# Side-chain swaps in a minibinder against a Bradyrhizobium ferredoxin

The target is the ferredoxin subunit of a non-heme iron oxygenase from an unclassified Bradyrhizobium.

Target sequence: MAWQKITTRDRVSSDTPFAFTVGERNFALFQVESSYYALDNVCPHAFALMSDGFVEGDTVECPLHGALFHIPTGRCLGPPADADLRSYPVRLEDEQILVDV

Starting binder sequence: DALAELEALYEELKRYREPFRERSGEFSEELAEQRYEVLRQLLKYKREFRAGEPPADIAEIIASLREMVREIIELIRRNQ

Backbone model:
């Protein structure tokens, strides 16, 4: 695990999450109010990217079958998914967003 | 402008997320995949526009996305 510079704050908004990869692993950055959160990007229910989903408040909805997840924690909020998304530490350095992955 | 149209199309699909989710077992996998593809394209072009890098054919792309959004919403509404 190491802090990596992923993107800048202007590339992530509440309605445009930012997808990124480290090696072969898929992650997504989300903005909720003034905070940024990093989660696994592949929906545990079926192959779909959470960064392509709907964001409402602190919840993201998978774009394929509508599984809901709490963005700050990655917690699954019920069916059709039955597993959480892993969450990763995020740090801001001025305009840079770093993630410990 | 083009970004405003992309945002309007995204918000239109978003207004139908609950009807789609609550009745997802009633919709075909093909419709689910069509909706996902359109969402992915909308987000892609919103990001490119915000980065100052919209494609030269953005107006044609938006027209195509508009047609696809209309089709998806009609299918969701038809099952209400």
């Amino acid at each position: 695990m190491a802090w990596q510079k992923i993107t800048t704050r202007d590339r992530v908004s509440s309605d445009t999450p930012f997808a990124f990869t480290v090696g072969e692993r898929n992650f997504a950055l989300f903005q909720v109010e003034s905070s940024y959160y990093a989660l696994d990007n592949v929906c545990p229910h079926a192959f779909a990217l959470m960064s392509d989903g709907f964001v409402e408040g602190d919840t993201v909805e998978c774009p394929l079958h509508g599984a809901l997840f709490h963005i700050p924690t990655g917690r699954c909020l019920g069916p059709p998914a039955d597993a959480d998304l892993r969450s990763y530490p995020v740090r801001l350095e001025d305009e840079q967003i770093l993630v410990d992955v | 402008d083009a970004l405003a149209e992309l945002e309007a199309l995204y918000e239109e699909l978003k207004r139908y997320r609950e009807p789609f989710r609550e009745r997802s077992g009633e919709f075909s996998e093909e419709l689910a995949e069509q909706r996902y593809e359109v969402l992915r394209q909308l987000l892609k072009y919103k990001r490119e526009f915000r980065a100052g890098e919209p494609p030269a054919d953005i107006a044609e792309i938006i027209a195509s996305l508009r047609e696809m959004v209309r089709e998806i919403i009609e299918l969701i509404r038809r099952n209400q």

Every structure and outcome here reflects a computed picture of the interface, and none is a laboratory measurement.

## Trial 1: E11→Q + S24→Y

With E11→Q + S24→Y, the binder is predicted to bind more tightly than the starting design. Both positions lie on its first helix. E11 holds a negative charge near the target's D15, whereas neutral Q11 has no lasting contact. Y24 rests against the target's H65, which the serine only grazes.

Less repulsion and added packing are both plausible causes, although the binder's E7 now sits near the same aspartate. Both swaps are carried forward.

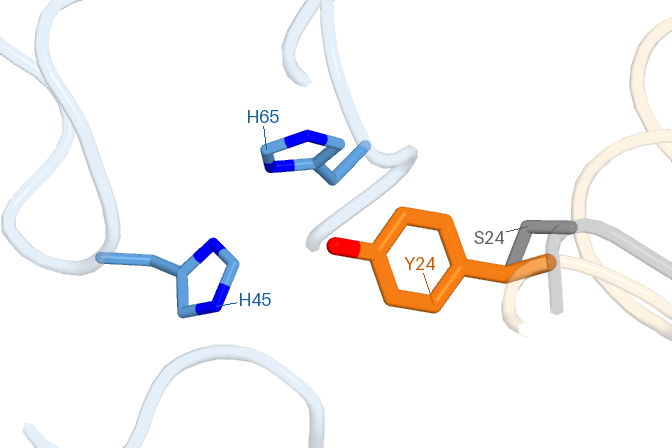
The S24→Y swap beside target H45 and H65, with the old side chain in gray, the new one in orange and target residues in blue. Here and below, any dashes link polar atoms that lie close in one sampled model; the text counts only contacts that most of the models share.

## Trial 2: E7→H + Y36→I

Computed binding goes down sharply with E7→H + Y36→I, and neither swap is kept. Y36, on the binder's second helix, lies against the target's A48, D52, P63 and L64 and hydrogen-bonds to D52 and the L49 backbone. Isoleucine, shorter and lacking a hydroxyl, reaches only L64.

On the first helix, H7 replaces a like-charge approach to target D15 with a hydrogen bond. That looks helpful, so the missing tyrosine is the likelier cause. The hydrogen bond from binder E29 to target H65 also disappears.

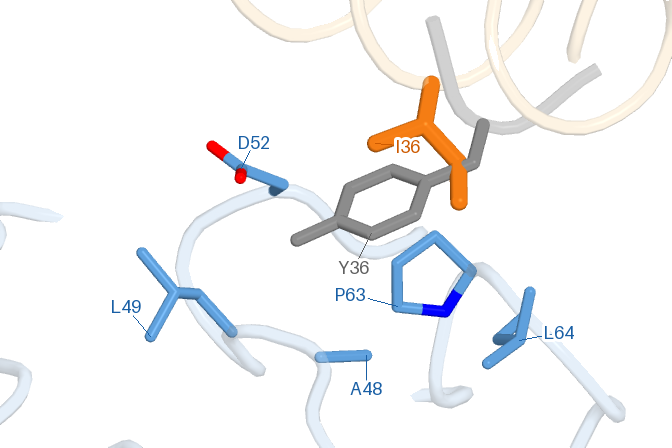
The Y36→I swap with target A48, L49, D52, P63 and L64.

## Trial 3: L43→Q + K46→R

The second-helix swaps L43→Q + K46→R leave computed binding essentially unchanged. Q43 keeps the leucine's contact with target D52 and adds a hydrogen bond to the backbone of target G53. R46 lies against target D15 and bonds to its backbone, in place of the lysine's salt bridge.

Elsewhere, binder Q11 and K14 gain polar contacts with D15 and binder R47 pairs with D52, but R50 loses its salt bridge to D15 and Y36 its hydrogen bond to D52. Gains and losses appear to cancel, and the trial 1 design stays.

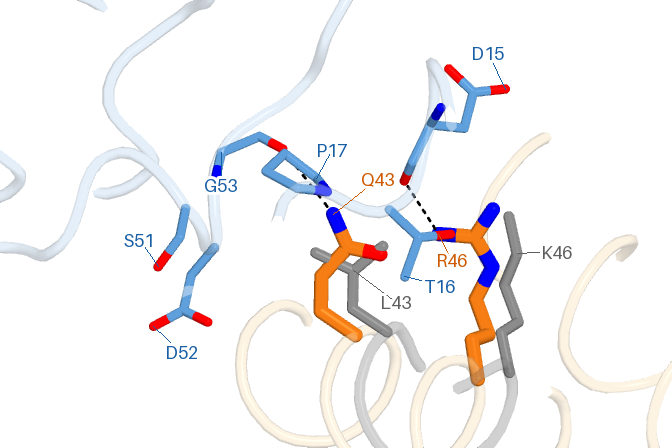
The L43→Q + K46→R swaps with target D15, T16, P17, S51, D52 and G53.

## Trial 4: L13→R + R17→S

L13→R + R17→S is predicted to weaken binding greatly and is discarded. In the best design so far, R17 on the first helix lies along the target's F54 and forms salt bridges with its E56 and E61. Serine retains only a hydrogen bond to E61.

R13, a helical turn away, takes over the salt bridges and still touches F54, yet this does not compensate. Binder K14 loses its bond to the target's V55 backbone, and binder L39 leaves target D52 and G53. The placement of the arginine may therefore matter as well as its charge.

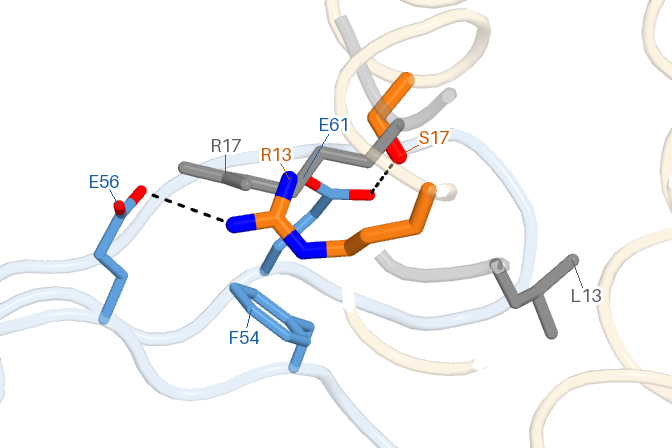
The L13→R + R17→S swaps with target F54, E56 and E61.

## Trial 5: L43→F + K46→G

The L43→F + K46→G variant is expected to be a weaker binder than the best design so far. F43 meets target D52 just as leucine does, so the larger ring finds no new partner. Glycine removes the salt bridge from position 46 to target D15 and may also loosen the helix.

Binder K14 picks up a salt bridge to D15, but Y36 loses its hydrogen bond to target D52, and L39 its contact with target D52 and G53. Both swaps are dropped.

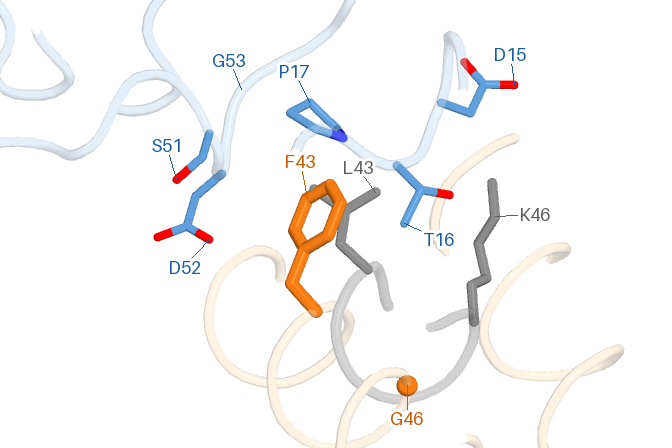
The L43→F + K46→G swaps with target D15, T16, P17, S51, D52 and G53.

## Trial 6: E29→I + Y36→S

With E29→I + Y36→S, the design is predicted to bind much more weakly and is set aside. E29, on the binder's second helix, touches and hydrogen-bonds to the target's H65. Isoleucine cannot make that bond and hardly reaches the ring.

S36 contacts only target P63, giving up the tyrosine's broad coverage and its hydrogen bonds. This agrees with trial 2 in suggesting that position 36 needs a large ring with a polar tip, though the loss at position 29 may share the responsibility.

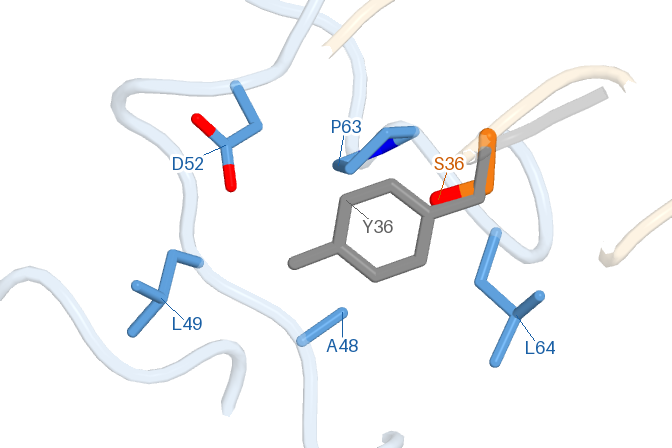
The Y36→S swap with target A48, L49, D52, P63 and L64.

## Trial 7: Y24→R + K46→R

Computed binding goes up with Y24→R + K46→R. In this model, R24 rests on the target's P80, whereas the tyrosine rests on its H65. R46 keeps the salt bridge to target D15 and also hydrogen-bonds to that residue's backbone, a combination well suited to arginine's broad charged group.

The gain comes despite lost packing between binder Y10, L13 and L39 and target D15, F54 and D52, respectively. K46→R is also part of the neutral trial 3, with a different companion, so neither swap can be credited alone. Both join the best design so far.

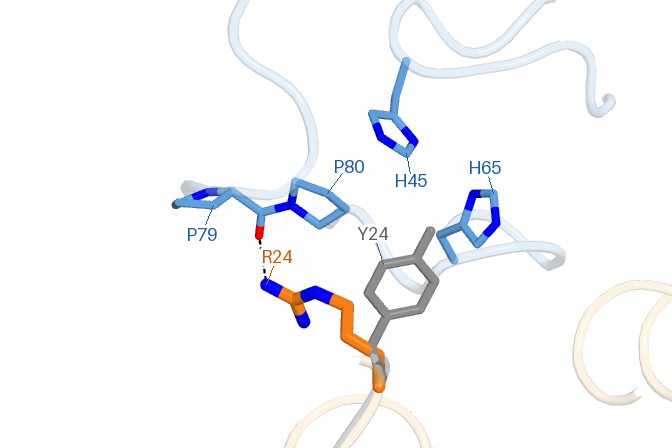
The Y24→R swap with target H45, H65, P79 and P80.

## Trial 8: L13→A + R21→A

L13→A + R21→A is predicted to weaken binding relative to the trial 7 design, and is not retained. Neither alanine keeps a steady hold on the target. L13 has only a glancing contact with target F54 to lose, but R21 gives up a salt bridge to target E61 and packing against E61, G66 and L68.

Losing R21 is thus the more probable cause. The disturbance extends along the first helix, where K14 no longer bonds to the target's V55 backbone or pairs with its E56.

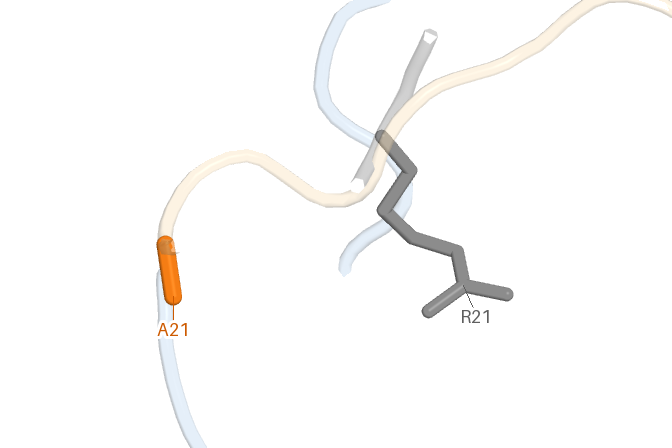
The R21→A swap, with the old binder laid onto the new pose and no target residue near enough to be drawn.

## Trial 9: Q34→E + L39→I

The design carrying Q34→E + L39→I is expected to be a stronger binder and becomes the best design so far. Both positions are on the second helix. Residue 34 has no stable target contact before or after the swap. L39 touches the target's F54 and P63, while I39 touches only F54.

The contacts do not explain the gain. Isoleucine branches closer to the backbone and might sit better against the aromatic ring, but an indirect effect of E34 is also possible.

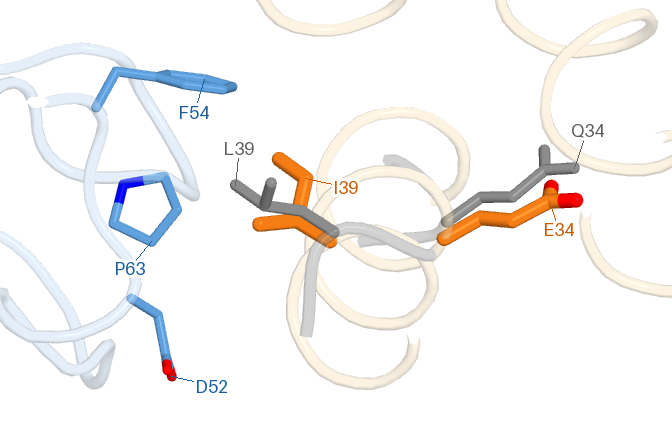
The Q34→E + L39→I swaps with target D52, F54 and P63.

## Trial 10: L13→R + R24→Y

Against the trial 9 design, L13→R + R24→Y sends computed binding far down, and the pair is rejected. R13 makes fuller contact with target F54 than leucine does. R24, which lies on target H65 in the best design so far, gives way to a tyrosine touching both H65 and P80.

Added contact is evidently not enough. R13 brings a charge to an aromatic surface without forming a salt bridge, position 24 loses its charge, and binder K14 loses its bond to the target's V55 backbone. Any of these could contribute.

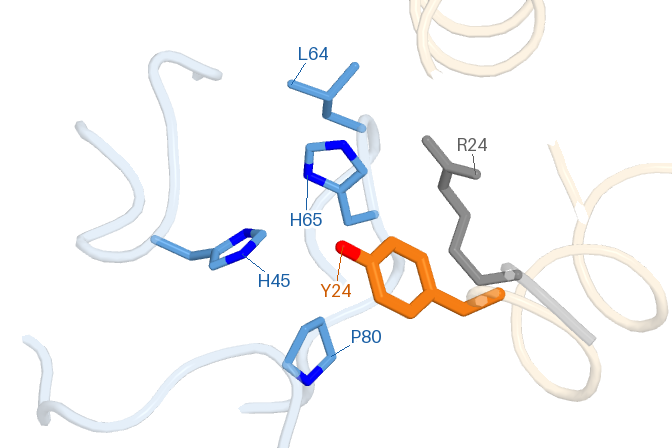
The R24→Y swap with target H45, L64, H65 and P80.

## Trial 11: L13→R + R17→S

L13→R + R17→S, now made on the trial 9 design, is again predicted to weaken binding greatly. S17 keeps a hydrogen bond to target E61 but loses the arginine's packing against F54 and its salt bridges to E56 and E61. This time R13 touches F54 without pairing with either glutamate.

Binder R35 gains a salt bridge to E61 and binder F20 reaches target H65, while K14 again lets go of the target's V55 backbone. The substitute contacts seem unable to replace the original arrangement, and the swaps are dropped.

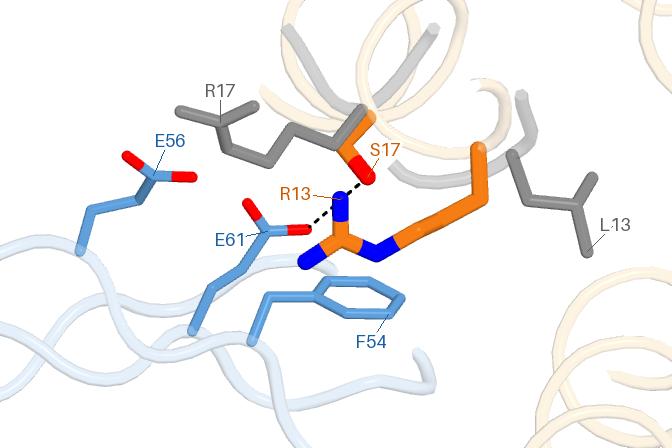
The L13→R + R17→S swaps beside target F54, E56 and E61.

## Trial 12: R24→Y + I39→L

The R24→Y + I39→L variant is expected to be a much weaker binder and is not kept. Each swap restores an earlier residue and widens its contact: Y24 touches target P80 as well as H65, and L39 touches target P63 as well as F54.

These contacts offer no explanation for the drop. Since trial 10 also loses heavily with R24→Y, a reasonable inference is that flexible, positive arginine suits this site on an acidic target better than tyrosine does.

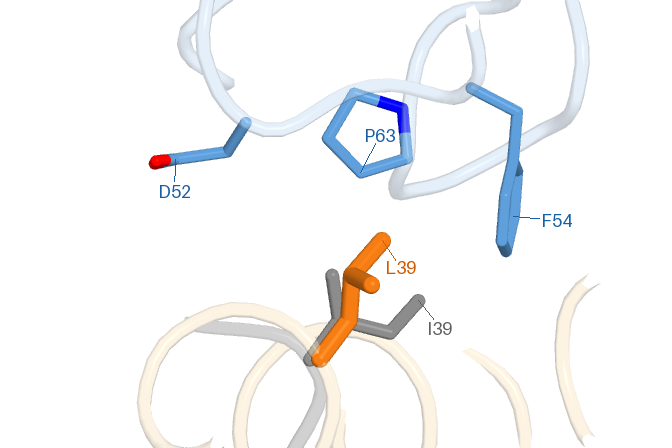
The I39→L swap with target D52, F54 and P63.

## Trial 13: R21→L + R24→P

Computed binding goes down steeply with R21→L + R24→P, so both arginines stay. L21 touches the target's H65 and P80 instead of its G66 and L68, and cannot form the salt bridge to target E61. P24 loses contact with H65, and proline, lacking a backbone amide hydrogen, may distort this part of the first helix.

As in trial 8, replacing R21 coincides with binder K14 losing its links to target V55 and E56. R21 may help hold the helix in register.

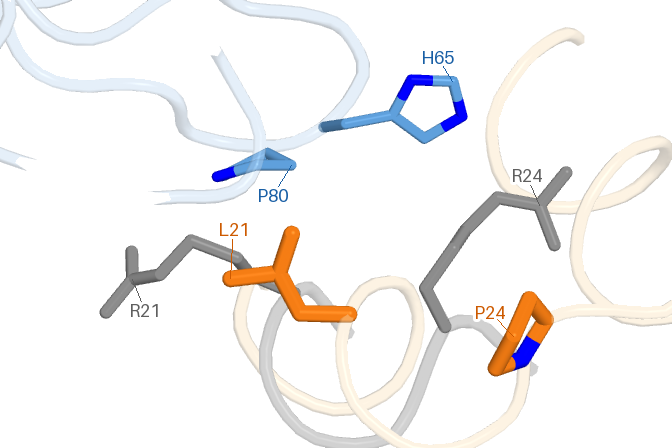
The R21→L + R24→P swaps with target H65 and P80, the old binder laid onto the new pose.

## Trial 14: R24→S + I39→L

With R24→S + I39→L, the binder is predicted to bind more weakly, and the best design so far stands. Serine only brushes target H65, where arginine packs against it, while L39 meets target F54 as isoleucine does.

This variant differs from that of trial 12 only at position 24 and loses less, which suggests that tyrosine is a poorer choice than serine in this background. The gain in trial 1 may then owe more to E11→Q than to the added ring.

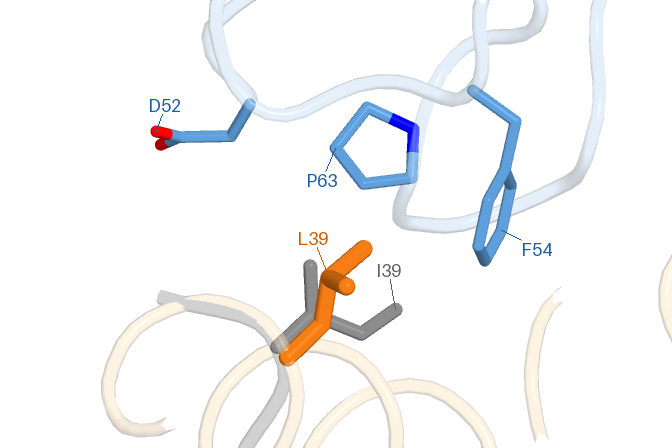
The I39→L swap beside target D52, F54 and P63.

## Trial 15: R17→S + E29→V

R17→S + E29→V is predicted to weaken binding by a wide margin and is discarded. S17 once more offers only a hydrogen bond to target E61, and V29 loses the glutamate's packing and hydrogen bond with target H65.

Binder F20, R21 and R35 find new contacts, but K14 loses its bond to the target's V55 backbone and R46 its salt bridge to target D15. A large loss now accompanies R17→S without L13→R, which supports an important role for R17 without isolating it.

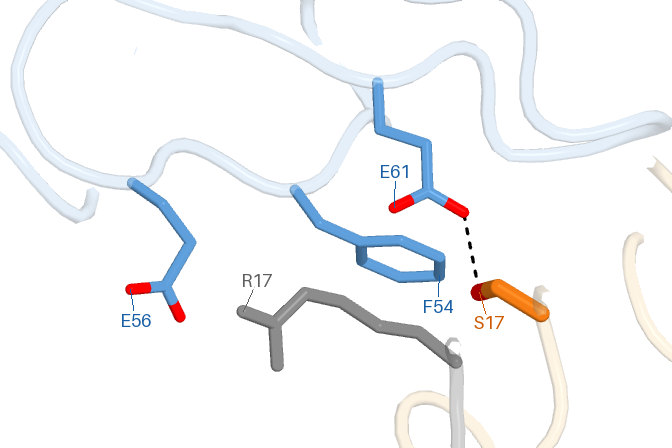
The R17→S swap with target F54, E56 and E61.

## Trial 16: E29→R + L43→M

Computed binding goes down with E29→R + L43→M, and neither swap is adopted. R29 reverses the charge at its position and no longer engages target H65. The longer M43 keeps contact with target D52 and extends to T16.

Binder I39 also gains contact with target P63, and binder R47 bonds to the backbone of target P17 and S51. Because the design falls behind despite these additions, the lost link to H65 is the likely cost.

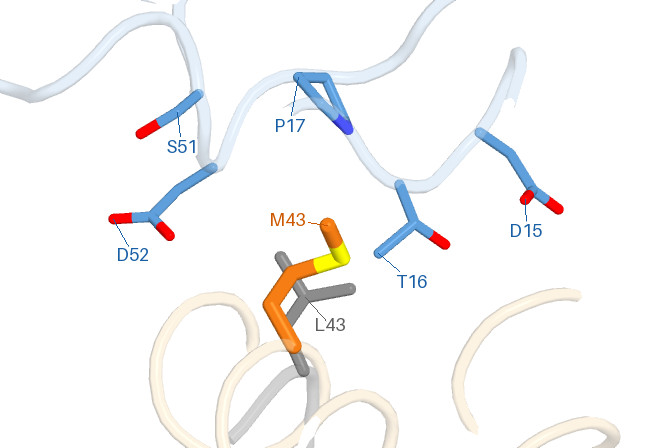
The L43→M swap with target D15, T16, P17, S51 and D52.

## Trial 17: E29→T + R46→H

The E29→T + R46→H design is predicted to bind far more weakly and is set aside. Threonine is polar but apparently too short to hold target H65. Histidine, shorter than arginine and mostly uncharged, keeps neither the salt bridge nor the backbone bond to target D15.

Binder R50 also loses its links to target D15 and T16. The second helix thus gives up polar contacts near both ends, which may account for the size of the drop.

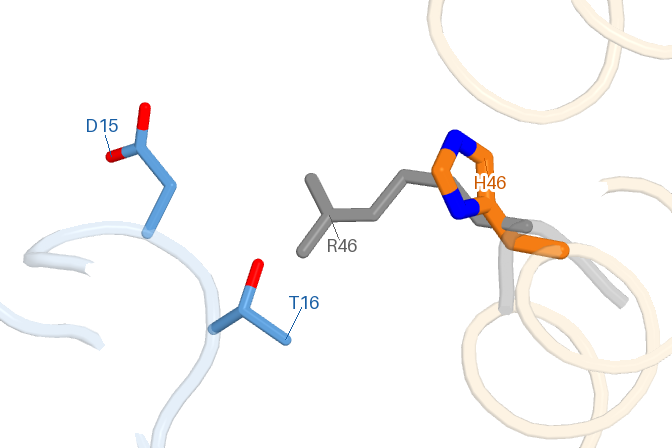
The R46→H swap with target D15 and T16.

## Trial 18: Y36→V + R40→K

Y36→V + R40→K is expected to give a weaker binder and is not carried forward. Valine preserves nonpolar contact with the target's P63 and L64, but loses its A48 and D52 and the hydrogen bond to its L49 backbone. K40 settles against D52, which R40 scarcely reaches.

The loss is smaller than in the other trials that replace Y36. The retained packing or the lysine may soften it, though the differing companion swaps prevent a direct comparison.

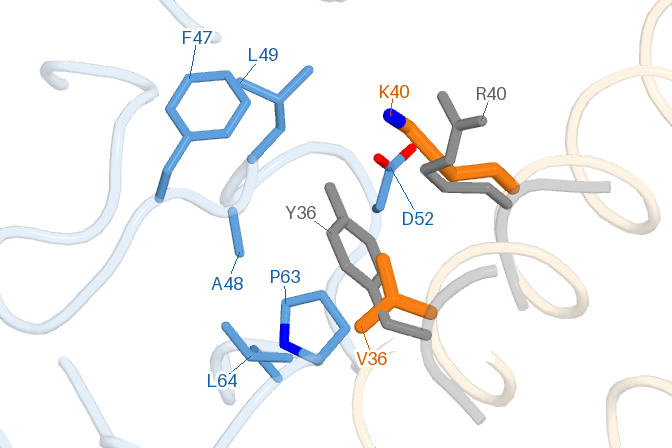
The Y36→V + R40→K swaps with target F47, A48, L49, D52, P63 and L64.

## The best design overall

The trial 9 design is the best overall and is predicted to bind much more tightly than the start, with a confidently modelled interface. Its net changes are E11→Q + S24→R + Q34→E + L39→I + K46→R.

Final binder sequence: DALAELEALYQELKRYREPFRERRGEFSEELAEERYEVIRQLLKYRREFRAGEPPADIAEIIASLREMVREIIELIRRNQ

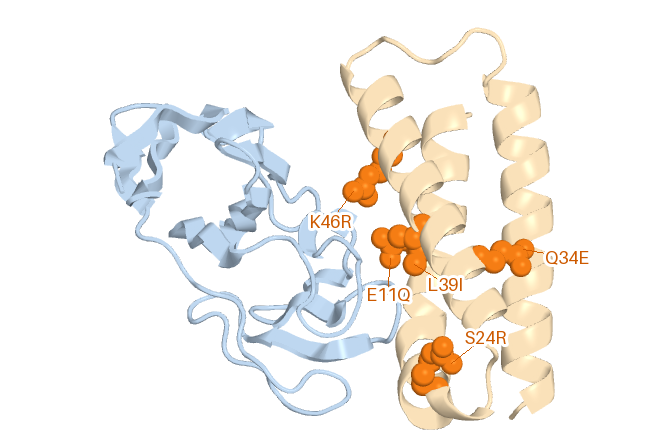
The whole final complex, with the target in pale blue, the binder in pale orange and the side chains that differ from the start as orange spheres.

## What this target wants from a binder

The predictions favor long, positive side chains facing the target's acidic residues. On the binder's first helix, K14, R17 and R21 pair with the target's strand residues E56 and E61, and K14 also bonds to the V55 backbone. On the second helix, R46 and R50 hold the target's loop at D15 and T16. Neutral glutamine at binder position 11 appears preferable to an acid near that loop.

Between these charged sites, the favored design surrounds target F54 with Y10, I39 and the nonpolar stems of K14 and R17. Position 36 is best served by tyrosine, which combines broad packing with hydrogen bonds to target L49 and D52. Beside target H65, the predictions favor glutamate at binder position 29 and arginine at 24. No variant that replaces binder L43 comes out ahead.

The predictions argue against shortening R17 or R21, replacing E29 or Y36, putting glycine or histidine at 46, and placing arginine at 13 or tyrosine or proline at 24. Because the swaps come in pairs, these single-position preferences remain inferences. Overall, computed binding seems to depend more on preserving well-placed salt bridges and hydrogen bonds than on touching additional target residues.